Client: What is the target?

Consultant: An XRE family transcriptional regulator from Lactobacillales, possibly just one domain of it.

Client: Here is its sequence: MENDKKRRRPPYKELMAWMILNDVERKDFMKVLNLKDATLSHRLNGTGSDFTPSEIRVLVKTYGKKMLSLFYFDE

My starting antibody Fv, with heavy (HC) and light (LC) chains, is: VH: EVQLVESGGGLVQPKGSLKLSCAASGFTFSDYNMNWVRQAPGKGLEWVARIRNKADNYVTYYADSVKDRFTISRDDSQSMLYLQMNNLKTEDTAMYYCVRIGPGYWGQGTSVTVSS VL: DIQMTQSPASLSASVGETVTITCRASGNIHNMIAWFQQKQGKSPQLLVYNADILADGVPSRFSGSGSGTQYSLKINSLQPEDFGSYYCQHLYETPYTFGGGTKLEIK

Here is the predicted structure of the unmutated complex.
């Protein structure tokens, strides 16, 4: 069933594209961030709470500092 | 310069076995997940199996149509991907492709014909 | 498991025409879709990934669009080298199923 999605912010489209291009599975993010699939979907699509600073630090530690640009923190 | 070269295809009888190989070059093989995709003559593409990289402990996944008959494996020291196919059926007749999904590198395929 | 329903199964068009191929997923795949071109006797080649991003070296006359469960591949100004088969594939979760394919023939 498609959720009734109220967007709070734009989807993380560049992050999702990066995952496909680099063959990083949703399960990888779920494991690394200790998130359930539905929660990850809300993070990625902007339909729930955002990634926390702690979660972003984990992704940066795991995949490198380039992750920062994928969260709209471009310099 | 990424290359994937499949081999090991051929003619085999039903209930027989065959092992396919894929030689990879041009990238650090142990860092990447790998897949097999097949295509029956005149038909569409079917994803067959996936093996995760070393960092993810080589976890494997299979299509229902091949589960318990096919085994995907890899040898990172030789940059080789394998597909052991047992209890073959005529429905397994296809071109078999070695695939690195990110960003979508495909080999040229190796042909498997299962016929009595 | 997510099924991909691709249409049309076959399509005839003339050089210079614009064609659109569609895929419907049985569940939300969150733009995790790739499009492939396969010429007769060759392995598939990636055209588009993440719904609308062109792979390196793919001509700009190809474009992808869609979201949720509905996705399309558009080919503007069809060229002779564009005929062949086209497939969508979702990459949301295993099994990474393909659409049934579209055979594009030159009229």
């Amino acid at each position: 069933m498609e959720n009734d999605k109220k967007r709070r912010r734009p989807p993380y489209k560049e992050l999702m594209a990066w995952m496909i291009l680099n063959d990083v599975e949703r399960k990888d993010f779920m494991k690394v961030l200790n998130l359930k699939d539905a929660t990850l979907s809300h993070r990625l699509n902007g339909t729930g709470s955002d990634f926390t600073p702690s979660e972003i630090r984990v992704l940066v530690k795991t995949y490198g500092k380039k992750m920062l640009s994928l969260f709209y923190f471009d310099e | 310069e990424v290359q994937l070269v499949e081999s090991g295809g051929g003619l085999v009888q039903p209930k027989g076995s065959l092992k396919l190989s894929c030689a990879a070059s041009g990238f650090t093989f142990s860092d990447y997940n790998m897949n097999w995709v097949r295509q029956a003559p005149g038909k569409g593409l079917e994803w067959v199996a996936r093996i995760r990289n070393k960092a993810d402990n080589y976890v494997t996944y299979y299509a229902d149509s091949v589960k318990d008959r096919f085994t995907i494996s890899r040898d990172d020291s030789q940059s080789m991907l394998y597909l052991q196919m047992n209890n073959l059926k005529t429905e397994d007749t296809a071109m078999y492709y070695c695939v690195r999904i990110g960003p979508g590198y495909w080999g040229q395929g190796t042909s498997v014909t299962v016929s009595s | 498991d997510i099924q991909m329903t691709q249409s049309p199964a076959s399509l005839s068009a003339s050089v210079g025409e614009t064609v659109t191929i569609t895929c419907r997923a049985s569940g939300n795949i969150h733009n995790m879709i790739a499009w492939f071109q396969q010429k007769q006797g060759k392995s598939p080649q990636l055209l588009v990934y993440n719904a609308d991003i062109l792979a390196d070296g793919v001509p700009s006359r190809f474009s992808g669009s869609g979201s949720g469960t509905q996705y399309s591949l558009k080919i503007n100004s069809l060229q002779p080298e564009d005929f062949g088969s086209y497939y969508c594939q979702h990459l949301y979760e295993t099994p990474y199923t393909f659409g049934g394919g579209t055979k594009l023939e030159i009229k």

Where does it sit?

Consultant: On the target's helical stretch from K13 to L21, the loop from D23 to E25, and the helical residues just beyond. Numbering runs sequentially along each chain, without an antibody scheme. All structures and binding effects here are computed, not measured in a laboratory.

Client: I'll compare each mutant with the template, the best design so far. HC D56 lies near the target's like-charged D28, while LC Y92 rests on R26 and hydrogen-bonds to D37. Would you expect HC D56E with LC Y92T to loosen the hold?

Consultant: No, the predicted hold is about the same, so the template stays. E56 remains near D28, T92 has no steady contact, and HC R52 loses E25. LC H30 now lies against R26, perhaps compensating for the tyrosine.

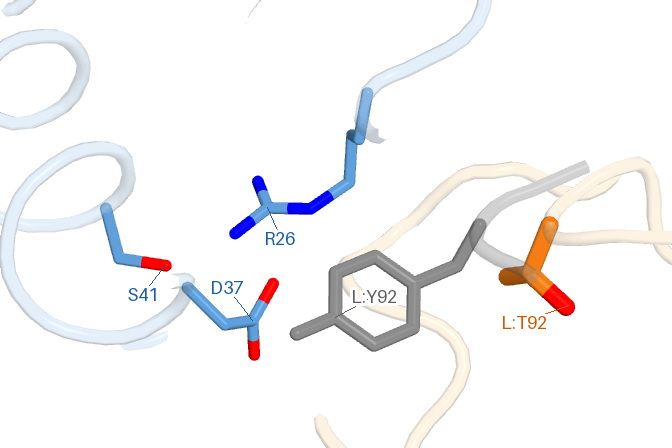
LC Y92T beside target R26, D37 and S41, with the old side chain gray, the new one orange and target residues blue. These views use one predicted model apiece and draw its polar contacts as dashes; the text follows the consensus of the predictions, so the two can differ.

Client: HC R50 forms salt bridges with the target's D23 and E25. Is the target predicted to be bound less tightly after HC R50L plus HC D56S, at the position near D28?

Consultant: Yes, far less tightly in the model, which finds no reliable placement for the binder. Leucine cannot pair with those acids, a plausible cause, though the serine may contribute.

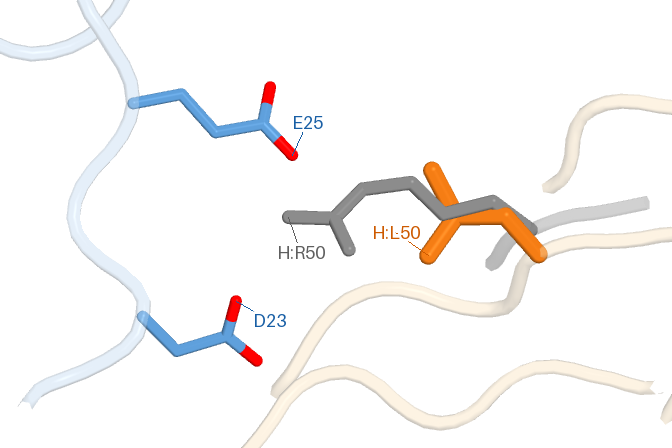
HC R50L with target D23 and E25.

Client: HC R52 pairs with the target's E25 and D28, and HC I101 leans on D23. Is the HC R52H, HC I101S mutant predicted to be worse at binding than the template?

Consultant: Yes, it's predicted to be worse. H52 only grazes E25 and K27, while S101 still meets D23. HC D56 gains a salt bridge to K27 and HC P103 reaches I20, but hydrogen bonds from HC N33 to D23's backbone and LC Y92 to D37 disappear. Histidine, shorter and mostly neutral, probably cannot replace arginine between the acids.

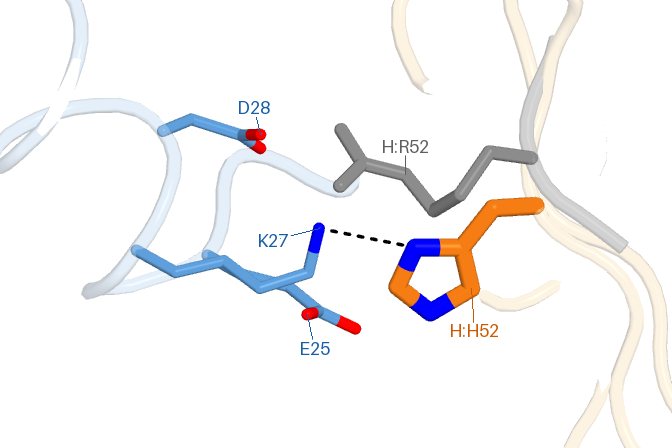
HC R52H with target E25, K27 and D28.

Client: HC G102 skims the target's I20, L21 and D23, and LC M32 lies against I20 and R26. Tell me if HC G102K with LC M32Y compromises modelled binding.

Consultant: Yes, predicted binding is severely compromised, with no credible docking. Glycine may leave room that lysine fills, but the rigid tyrosine ring could also crowd the surface.

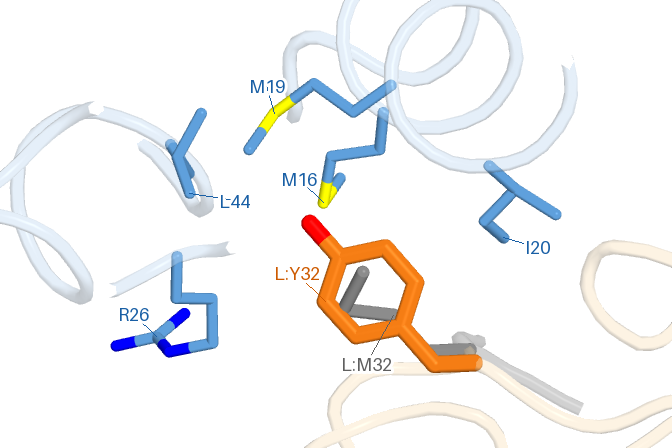
LC M32Y with target M16, M19, I20, R26 and L44.

Client: Would you expect HC D56E, again near the target's D28, to loosen the hold when paired with LC I53V, where isoleucine brushes A17?

Consultant: No, it's predicted to tighten it, and this mutant becomes the template. V53 still brushes A17. E56 stays near D28 but also forms a salt bridge with K31, presumably through its longer reach. That bridge was absent when D56E accompanied Y92T, so I can't credit it alone.

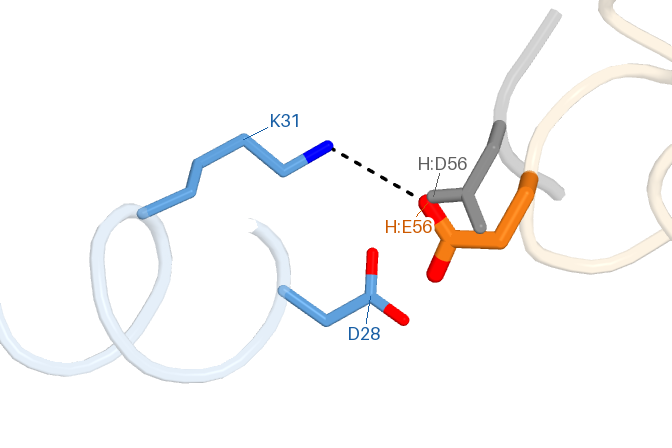
HC D56E with target D28 and K31.

Client: HC I101 contacts the target's D23, and LC N50 sits against M16, A17 and I20. Is the target expected to be bound less tightly after HC I101L and LC N50D?

Consultant: Yes, less tightly, by prediction. L101 makes no lasting contact. D50 keeps M16 and A17 and hydrogen-bonds to A17's backbone, but loses I20. A charge may suit this nonpolar patch poorly, and leucine's different branching may draw it away from D23.

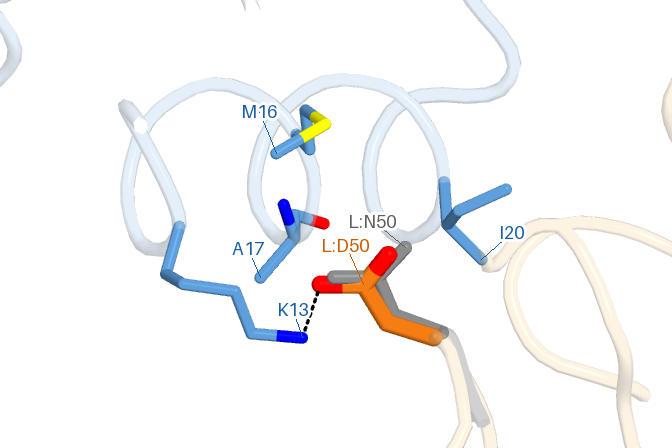
LC N50D with target K13, M16, A17 and I20.

Client: HC N33 hydrogen-bonds to the side chain and backbone of the target's D23, and LC D52 pairs with K13. Is the HC N33R, LC D52R mutant worse than the template?

Consultant: Yes, its computed binding is worse. R33 keeps the backbone bond and pairs with D28, but LC R52 finds no steady partner. HC R52 loses its packing on E25 and nears the like-charged K27, while HC E56 loses K31. Reversing the charge facing K13 probably hurts, and another arginine may unsettle the HC contacts.

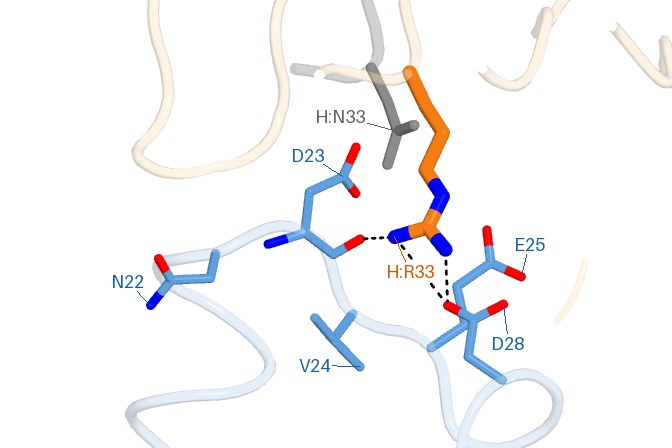
HC N33R with target N22, D23, V24, E25 and D28.

Client: HC G102 skims the target's I20, L21 and D23, and LC L91 just reaches I20. Tell me if HC G102N with LC L91A compromises computed binding.

Consultant: Yes, heavily: the prediction settles on no convincing complex. Even asparagine may be too large at 102, although shortening L91 could also remove support near I20.

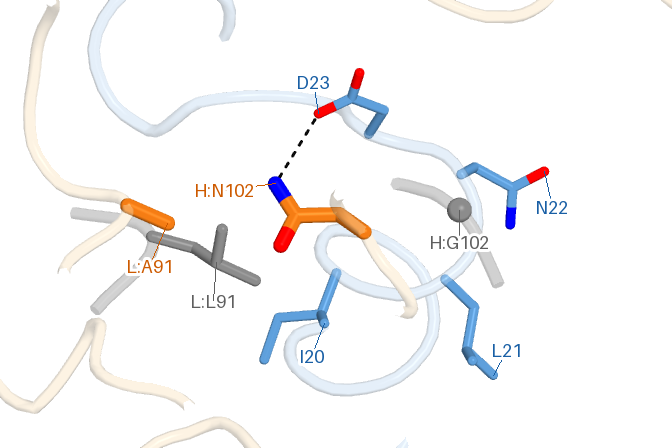
HC G102N and LC L91A with target I20, L21, N22 and D23.

Client: HC N35 has no steady target contact. Would you expect HC N35S to loosen the hold, together with LC L91H at the edge of the target's I20?

Consultant: Yes, the modelled hold loosens. S35 stays out of contact, H91 settles against I20, and HC R50 gains a bond to D23's backbone. However, HC R52 no longer rests on E25, HC E56 loses K31, and LC Y92 loses D37. The fit may shift, but the contacts don't show which substitution is responsible.

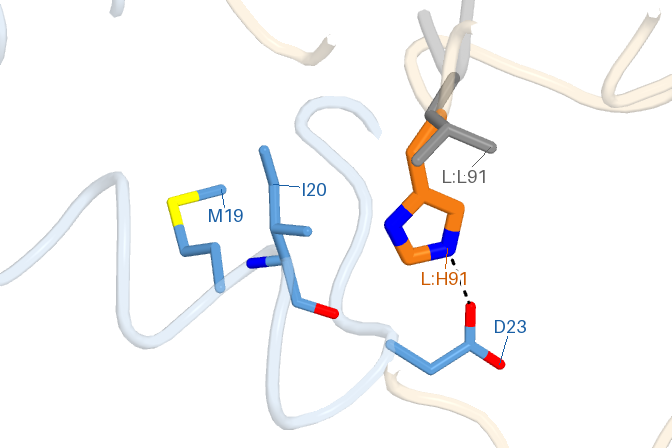
LC L91H with target M19, I20 and D23.

Client: Is the target predicted to be bound less tightly after HC R50E and HC G102M, replacing the arginine paired with its D23 and E25 and the glycine beside I20 and L21?

Consultant: Yes, far less tightly, according to a prediction that cannot place the binder reliably. Glutamate would face like charges and methionine would add bulk at a close approach; either might suffice.

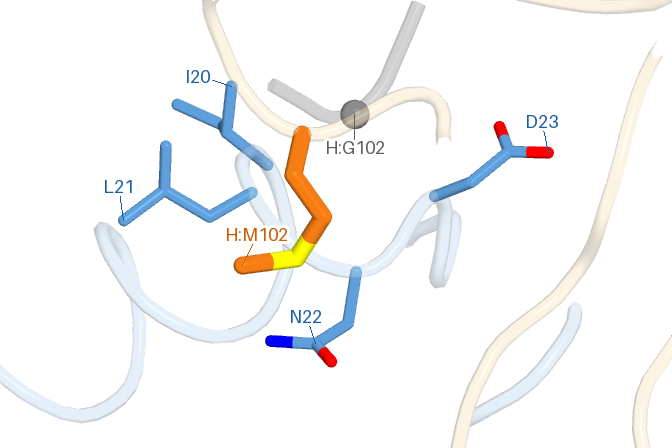
HC G102M with target I20, L21, N22 and D23.

Client: HC R52 pairs with the target's E25 and D28, and the framework residue LC Y49 covers A17, I20 and L21. Is the HC R52H, LC Y49G mutant worse than the template?

Consultant: Yes, it's predicted to be far worse, with no dependable binding mode. R52H still docked when paired with I101S, which suggests that stripping the aromatic cover from this hydrophobic patch adds considerable damage.

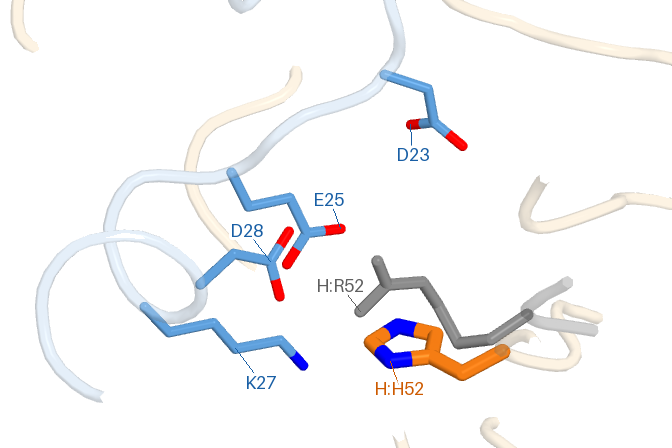
HC R52H with target D23, E25, K27 and D28.

Client: Tell me if HC G102F, at the glycine beside the target's I20, L21 and D23, compromises predicted binding along with LC D52E, at the aspartate paired with K13.

Consultant: Yes, drastically in the model, where the docking becomes uncertain. Glutamate preserves the charge, so I suspect the bulky phenylalanine more, though the extra length at LC 52 isn't cleared.

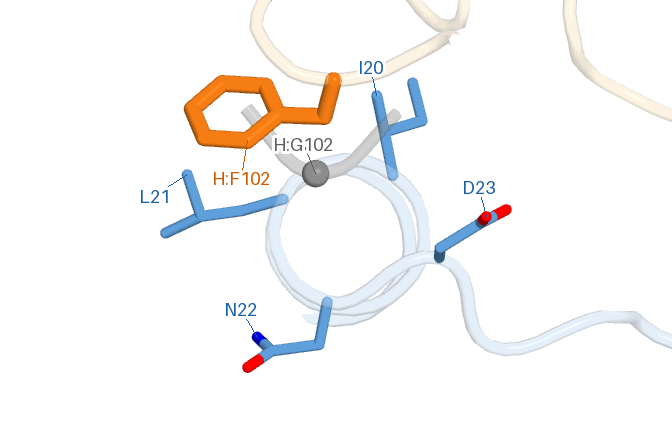
HC G102F with target I20, L21, N22 and D23.

Client: HC R50 pairs with the target's D23 and E25, while LC N50 meets M16, A17 and I20. Would you expect HC R50N with LC N50Q to loosen the hold?

Consultant: Yes, the predicted hold loosens greatly, and no trustworthy arrangement emerges. Asparagine lacks arginine's charge and reach, and glutamine may be too long to nestle against the helix.

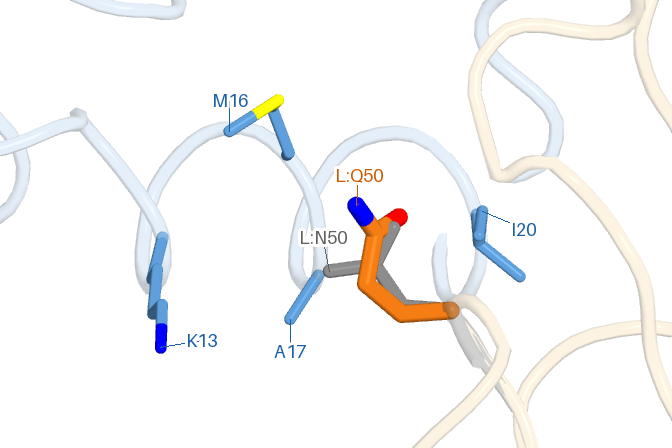
LC N50Q with target K13, M16, A17 and I20.

Client: HC P103 rests on the target's L21, and LC Y92 contacts R26 and D37. Is the target expected to be bound less tightly after HC P103S and LC Y92L?

Consultant: No, more tightly by prediction, making this the new template. S103 only brushes I20 and L21, and L92 grazes E25 and R26. Elsewhere, HC R50 bonds to D23's backbone, LC L91 presses on I20 and LC Y96 on E25. HC N33 loses its bond to D23's side chain, HC R52 its packing on E25, and HC E56 its K31 bridge. The loops may be reseating, though these trades don't clearly explain the gain.

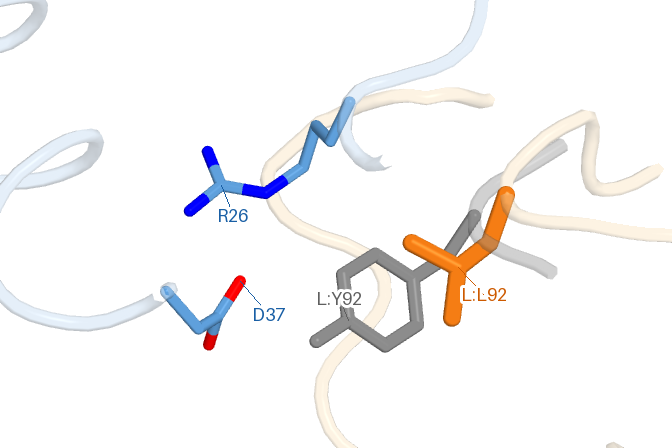
LC Y92L with target R26 and D37.

Client: HC N33 and HC R50 both hydrogen-bond to the backbone of the target's D23, and R50 pairs with D23 and E25. Is the HC N33V, HC R50A mutant worse than the template?

Consultant: Yes, far worse in the prediction, which yields no well-defined complex. Neither new side chain can hydrogen-bond, probably leaving the acidic loop without key partners.

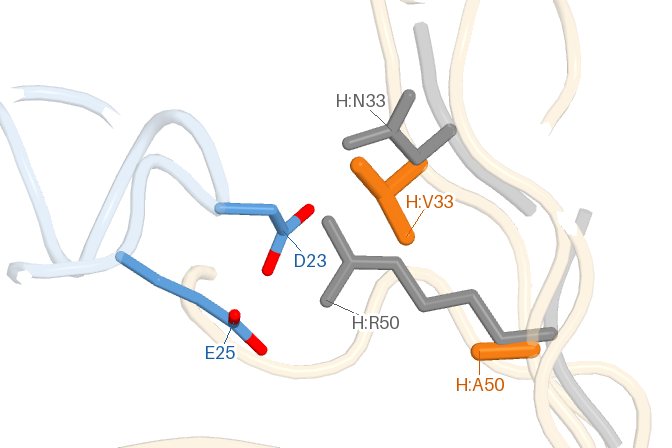
HC R50A and HC N33V with target D23 and E25.

Client: LC D52 pairs with the target's K13, and LC Y96 rests on and hydrogen-bonds to E25. Tell me if LC D52E with LC Y96D compromises predicted binding.

Consultant: Yes, modelled binding is badly compromised, and the binder's position is unresolved. Aspartate at 96 would likely repel E25. D52E has again come with a drastic partner, so its own effect is unknown.

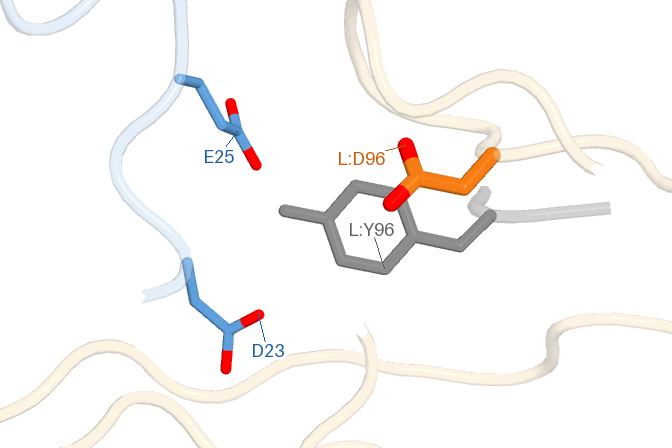
LC Y96D with target D23 and E25.

Client: HC N33 bonds to the backbone of the target's D23, and LC M32 lies on I20. Would you expect HC N33H with LC M32R to loosen the hold?

Consultant: No, it's predicted to tighten it greatly, and both substitutions are kept. H33 rests against D23. R32 lies along I20 and R26 and hydrogen-bonds to V24's backbone. HC R50 gives up E25 and the D23 backbone bond, and LC L91 eases off I20. Arginine plausibly preserves methionine's packing while adding a polar tip, but histidine may share the credit.

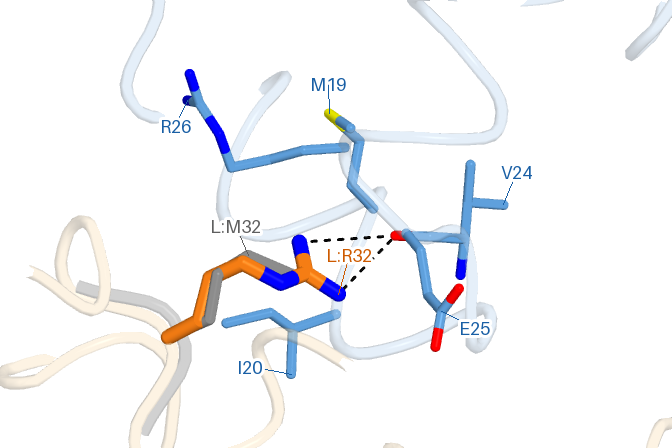
LC M32R with target M19, I20, V24, E25 and R26.

Client: Which design is best overall?

Consultant: That last mutant, predicted to bind far better than the start, with a confidently modelled interface. It carries HC N33H, D56E and P103S, and LC M32R, I53V and Y92L: VH: EVQLVESGGGLVQPKGSLKLSCAASGFTFSDYHMNWVRQAPGKGLEWVARIRNKAENYVTYYADSVKDRFTISRDDSQSMLYLQMNNLKTEDTAMYYCVRIGSGYWGQGTSVTVSS VL: DIQMTQSPASLSASVGETVTITCRASGNIHNRIAWFQQKQGKSPQLLVYNADVLADGVPSRFSGSGSGTQYSLKINSLQPEDFGSYYCQHLLETPYTFGGGTKLEIK

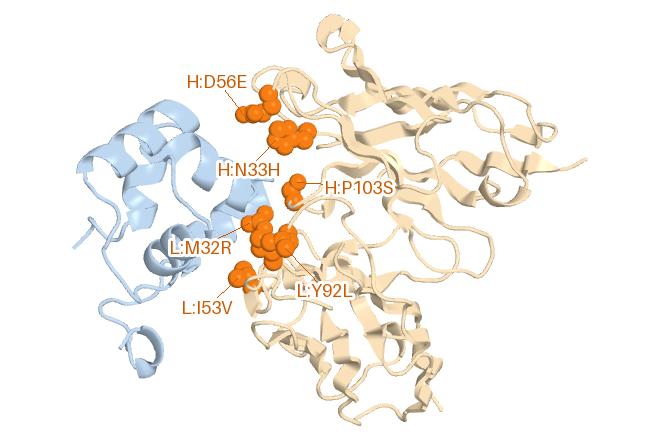
The final complex, with the target pale blue, the binder pale orange and side chains differing from the start as orange spheres.

Client: So what does this target want from a binder?

Consultant: The predictions favor positive and polar partners for its acids: arginines at HC 50 and 52 for D23 and D28, histidine at HC 33 against D23, and tyrosine at LC 96 for E25. Over its hydrophobic patch, M16 to L21, they favor aromatic LC Y49, compact neutral LC N50, and long LC R32, which also reaches V24's backbone. Its basic residues meet LC D52 at K13, LC E93 at K27 and LC H30 at R26. The contacts with D37 and K31 appear dispensable.

Since substitutions came in pairs, single culprits remain inferences. Still, the predictions argue against replacing either HC arginine, adding a side chain at HC G102, removing the LC Y49 ring, or setting like charges opposite K13, D23 or E25.